The target is a RidA family protein.

Target sequence: MPGQVRSVVNTKSAPEPVQAYSQAVRVSGGSLLFVSGQVAADLNGAVVGVGDAAAQTKRVLANIQAILASQGAAMTDVIEFTTYLVGRESVAGYMAGRSEVFPEMYPDGDFPTNTVLVISGLAREDFLVEISAIAALP

Starting nanobody, numbered sequentially along the chain: QVQLQESGGGLVQAGGSLRLSCAASGNILLFRNMGWYRQAPGKEREFVAAILREDFTAYADSVKGRFTISRDNAKNTVYLQMNSLKPEDTAVYYCASLSRRYWGQGTQVTVSS

All structures and binding outcomes here are computed predictions, untested by experiment.

## Step 1: L52P/R53F

With L52P/R53F, the binder is predicted to bind far worse. In CDR2, Leu52 rests against target Ala62 and Arg53 forms a salt bridge with target Glu100, but the variant cannot be placed reliably. Proline may distort the loop, and phenylalanine cannot pair with a charge; either could be responsible.

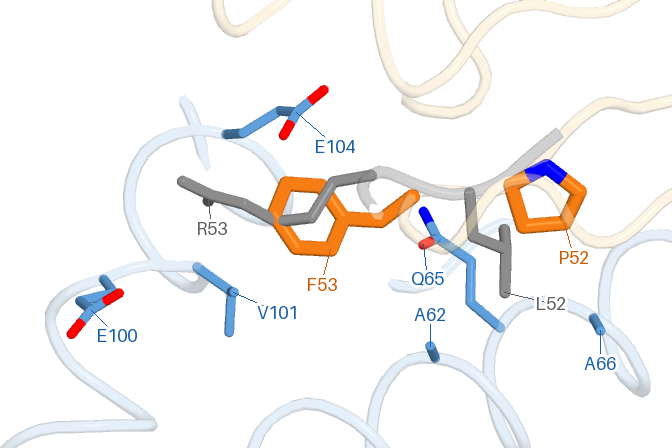
L52P/R53F near target Ala62 and Glu100, with old side chains gray, new ones orange and target residues blue. Dashes in these pictures mark polar contacts in a single prediction; some don't hold up in repeat predictions, and the text doesn't count them.

## Step 2: S99M

S99M brings a predicted loss of affinity. Ser99 in CDR3 lies against target Pro107, while the methionine variant has no dependable pose. The longer side chain may not fit.

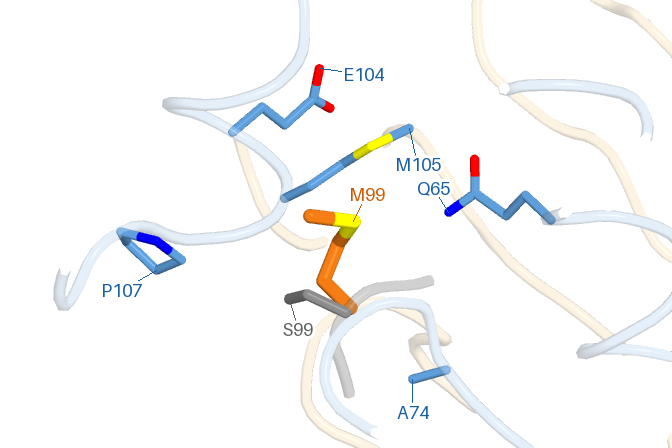
S99M beside target Glu104, Met105 and Pro107.

## Step 3: L30K/R53H

In this binder, L30K/R53H reduces predicted binding. Leu30 in CDR1 only grazes target Glu104, and the variant's placement is uncertain. Short, mostly neutral histidine is probably a poor stand-in for Arg53 opposite target Glu100, though the lysine may also contribute.

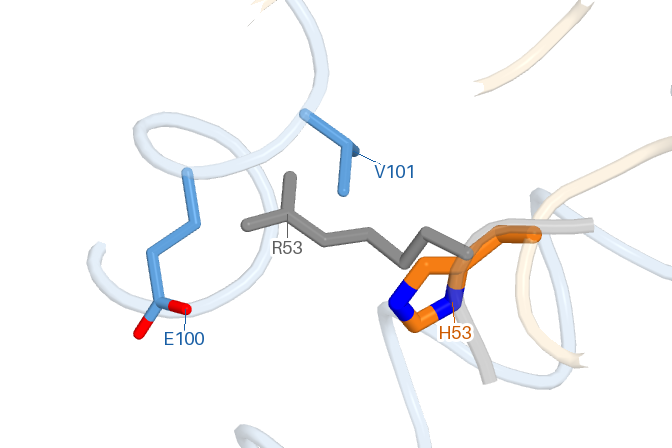
R53H beside target Glu100 and Val101.

## Step 4: S99R

Modelled with the target, S99R appears to be a much weaker binder. No trustworthy pose emerges to replace the one with Ser99 against target Pro107. Together with methionine, this suggests little room for a long side chain, charged or not.

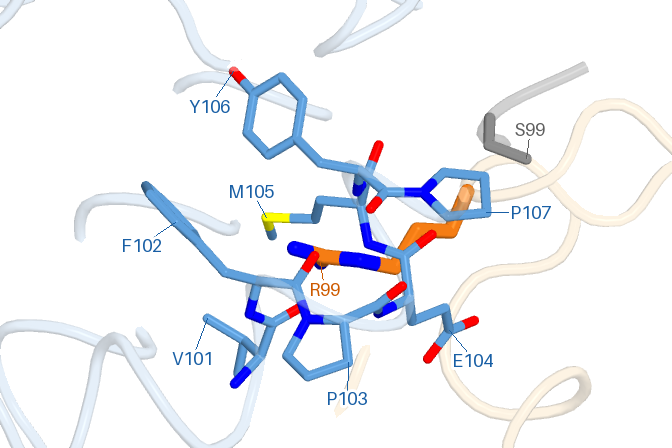
S99R laid onto the earlier design's pose, near target Glu104, Met105 and Pro107.

## Step 5: L30M

If L30M is made, the binder is expected to bind better. Where leucine merely brushes target Glu104, methionine nestles against Pro103, Glu104 and Pro107. Its flexible, unbranched chain plausibly reaches further across these nonpolar proline rings. Binder Arg32 also gains a salt bridge to target Glu104 and a hydrogen bond to the target's Glu100 backbone. This variant becomes the incumbent, the design that subsequent substitutions build on.

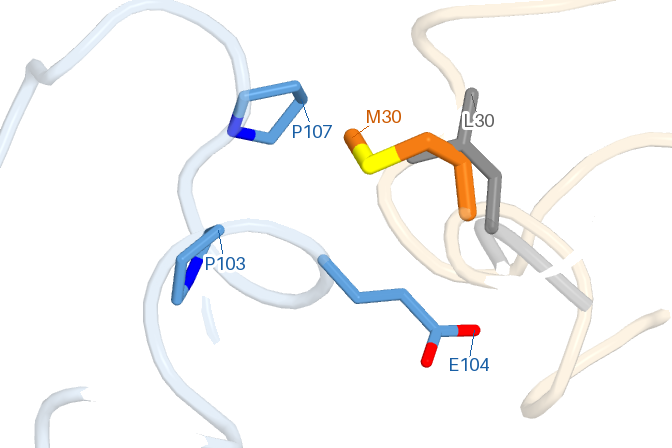
L30M beside target Pro103, Glu104 and Pro107.

## Step 6: L52I

L52I gives a predicted drop in affinity. Isoleucine keeps leucine's contacts with target Gln65 and Ala66 and adds Ala62, while binder Phe56 and Ala58 gain contacts with target Ala62 and Ser70, respectively. These additions do not explain the loss, and Leu52 stays.

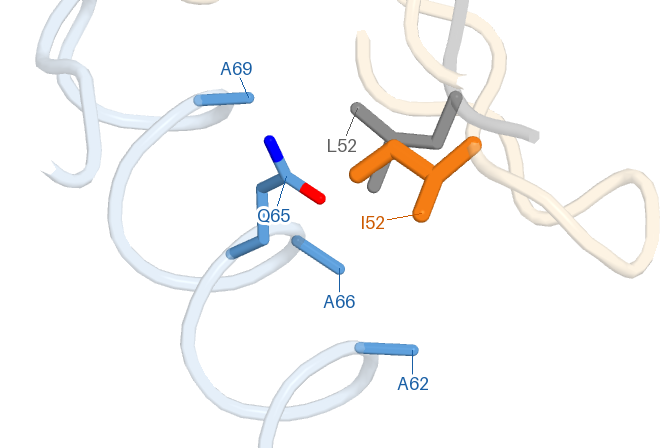
L52I beside target Ala62, Gln65 and Ala66.

## Step 7: L29T/F56I

Here, L29T/F56I boosts predicted binding. CDR1 position 29 skims target Glu104 both before and after. In CDR2, Ile56 keeps phenylalanine's contact with target Arg59 but gives up Leu43.

Binder Leu52 now meets target Ala62, and binder Arg53 is no longer close to the like-charged target Lys58, although Arg32 loses its two new interactions. Reduced repulsion may help, but neither substitution can be credited alone. Both join the incumbent.

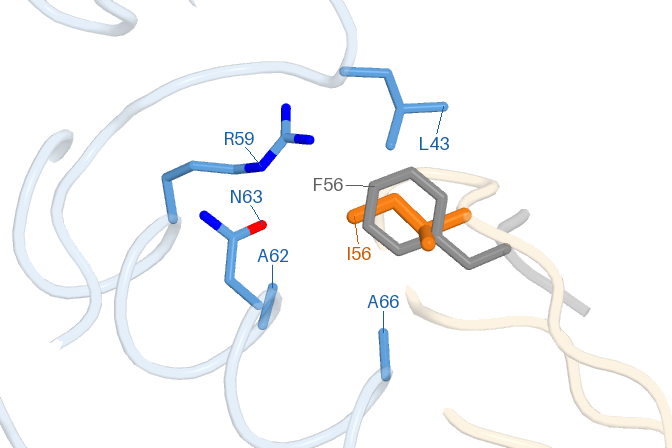
F56I near target Leu43, Arg59 and Ala62.

## Step 8: R100Q

The modelled R100Q variant looks like a far weaker binder. Arg100 in CDR3 forms a salt bridge with target Asp77, whereas neutral glutamine hydrogen-bonds to the backbone of target Gly72, apparently a poor exchange. Binder Met30 also loses both target prolines, and Arg53 again approaches target Lys58.

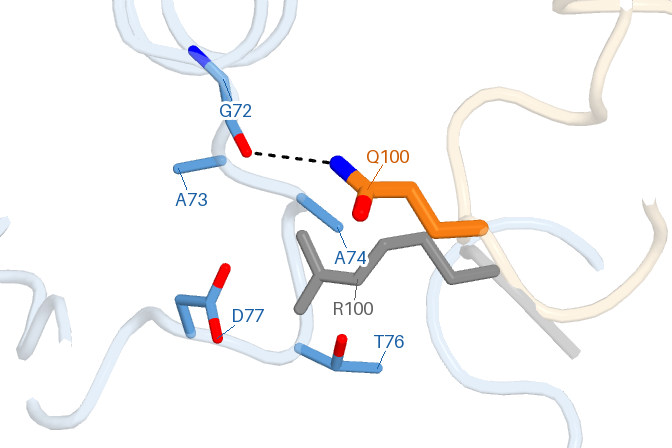
R100Q near target Gly72 and Asp77.

## Step 9: L52I

If L52I is made in the present incumbent, predicted binding stays about the same. Both isomers touch target Ala62, Gln65 and Ala66, though binder Glu54 loses its contact with Ala62. Isoleucine offers no advantage in either background, so leucine remains.

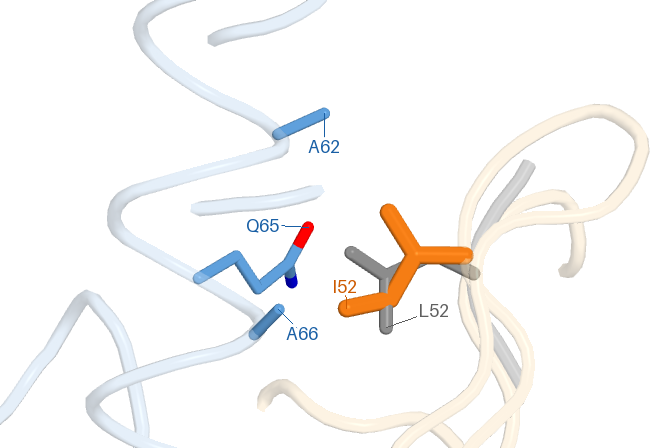
L52I with target Ala62, Gln65 and Ala66.

## Step 10: E54L/R100Y

E54L/R100Y produces a large predicted loss of affinity. In the incumbent, CDR2's Glu54 touches target Ala62 and Arg100 pairs with target Asp77; the variant has no reliable pose. Losing that charge pair is a likely factor, but the leucine's share is unknown.

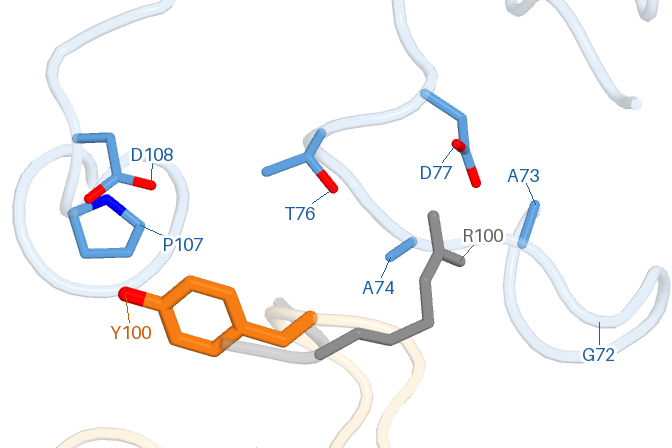
R100Y near target Gly72, Ala74 and Asp77.

## Step 11: L98F

In this binder, L98F sharply reduces predicted binding. Leu98 in CDR3 leans on target Gln65, and phenylalanine extends to Ala69 and Ala74 as well. However, binder Met30 loses target Pro107, Leu52 loses target Ala62, and Arg53 loses its salt bridge to target Glu100. The bulky ring seems to gain local contact by displacing the other loops.

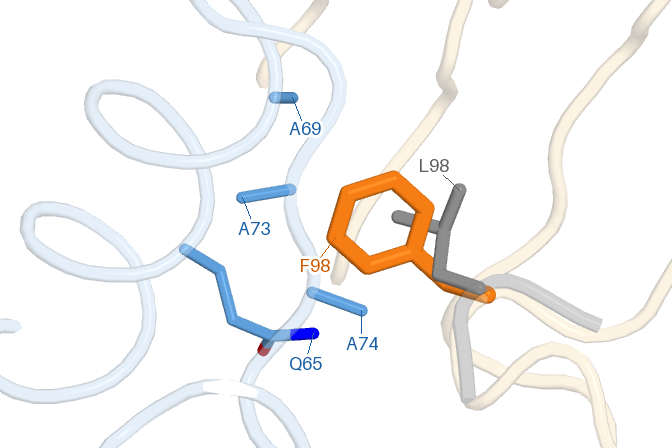
L98F beside target Gln65, Ala69 and Ala74.

## Step 12: A58V/S99A

Modelled in the complex, A58V/S99A appears to be a much stronger binder. In CDR2, Ala58 touches target Ala69, while valine spans Ala66, Ala69 and Ser70, plausibly filling space over these small helix residues. Ala99 keeps serine's contact with target Pro107, and shedding the hydroxyl may suit that nonpolar ring. Their separate contributions are unresolved, and both enter the incumbent.

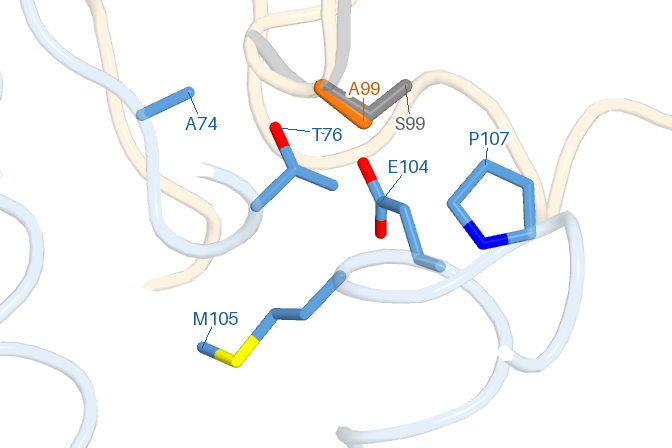
S99A near target Glu104, Met105 and Pro107.

## Step 13: R101P

With R101P, the binder is expected to bind far worse. Arg101 in CDR3 lies against target Pro107 and forms a salt bridge with Asp108, whereas proline makes no consistent target contact and may constrain the loop.

Contacts around target Glu104 also shift: binder Thr29, Arg53 and the Arg32 side chain engage it, while Met30 and the Arg32 backbone let go. Binder Asn33 loses its hydrogen bond to target Gln65.

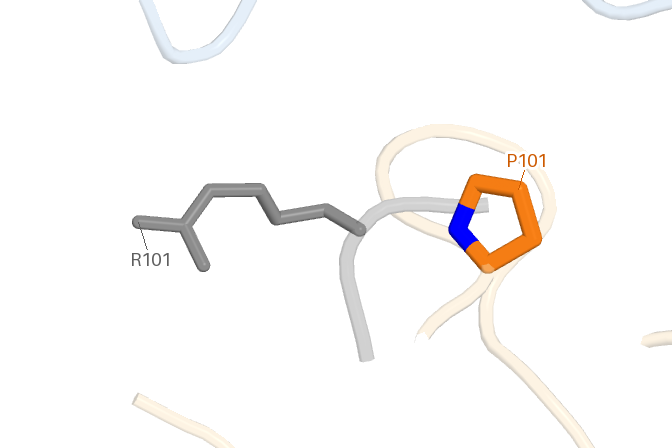
R101P with the old binder laid onto the new pose, and no target residue close enough to draw.

## Step 14: R100Y

R100Y alone gives a predicted loss of affinity. Tyrosine hydrogen-bonds to the backbone of target Gly72 and rests against Ala74, but the salt bridge to Asp77 is gone. As with glutamine, neutral contacts seem unable to replace the charge pair.

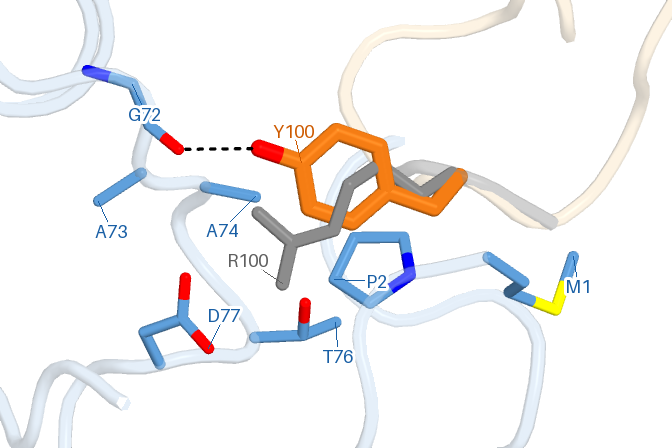
R100Y beside target Gly72, Ala74 and Asp77.

## Step 15: M30L/V58A

Here, M30L/V58A greatly reduces predicted binding. Leu30 gives up methionine's hold on target Pro103 and Pro107 and only grazes Glu104. Ala58 scarcely reaches target Ala66, Ala69 and Ser70, which valine covers. The result supports the value of filling these patches, though it does not separate the two reversions.

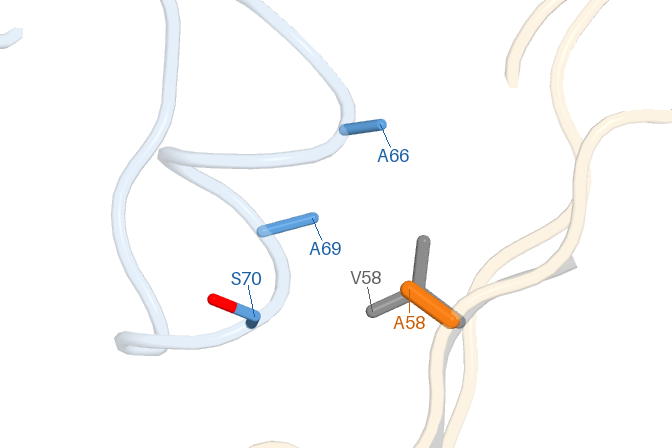
V58A beside target Ala66, Ala69 and Ser70.

## Step 16: R32W/R100A

The modelled R32W/R100A variant seems a far weaker binder. In the incumbent, CDR1's Arg32 makes a backbone hydrogen bond with target Glu104 and Arg100 pairs with target Asp77; the variant cannot be positioned with confidence. Alanine removes the charge, and tryptophan's bulk may add to the trouble.

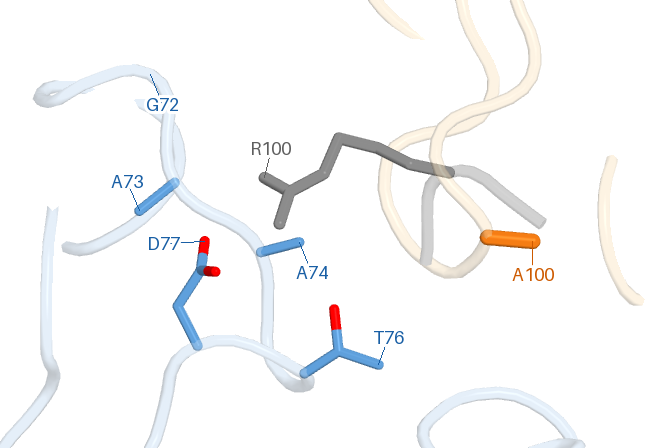
R100A near target Gly72, Ala74 and Asp77.

## The resulting design

The best design overall comes from step 12 and carries L29T/L30M/F56I/A58V/S99A. It is predicted to bind far better than the starting nanobody, with a confidently modelled interface.

Final sequence: QVQLQESGGGLVQAGGSLRLSCAASGNITMFRNMGWYRQAPGKEREFVAAILREDITVYADSVKGRFTISRDNAKNTVYLQMNSLKPEDTAVYYCASLARRYWGQGTQVTVSS

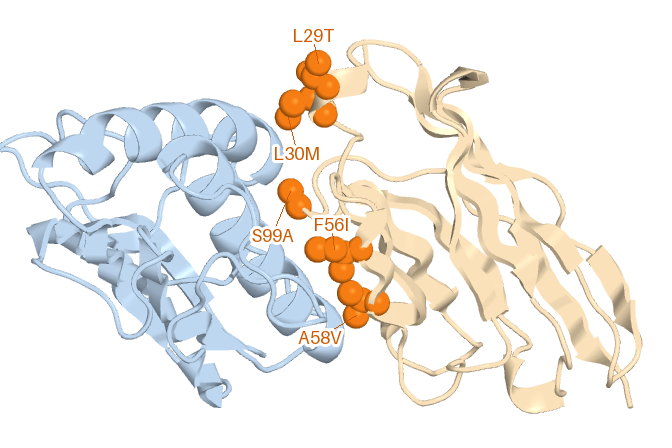
The final complex, with the target pale blue, the binder pale orange and side chains that differ from the start as orange spheres.

The predictions favor positive charges facing the target's acidic residues: binder Arg100 with target Asp77, Arg101 with target Asp108, and Arg53 with target Glu100. Evidence is strongest at binder position 100, since position 101 is tested only with proline and position 53 only in pairs. Binder Asn33 and the Arg32 backbone supply hydrogen bonds to target Glu104, with Asn33 also bonding to Gln65.

Elsewhere, they favor nonpolar side chains of matching size. Binder position 30 suits methionine against target Pro103 and Pro107, and position 99 a small residue beside Pro107. Along the target helix from Ala62 to Ser70, the favored design uses leucines at binder positions 52 and 98 and valine at 58, supported by framework Phe47. The predictions argue against long side chains at binder position 99, phenylalanine at 98, and trading a salt bridge for extra neutral contact.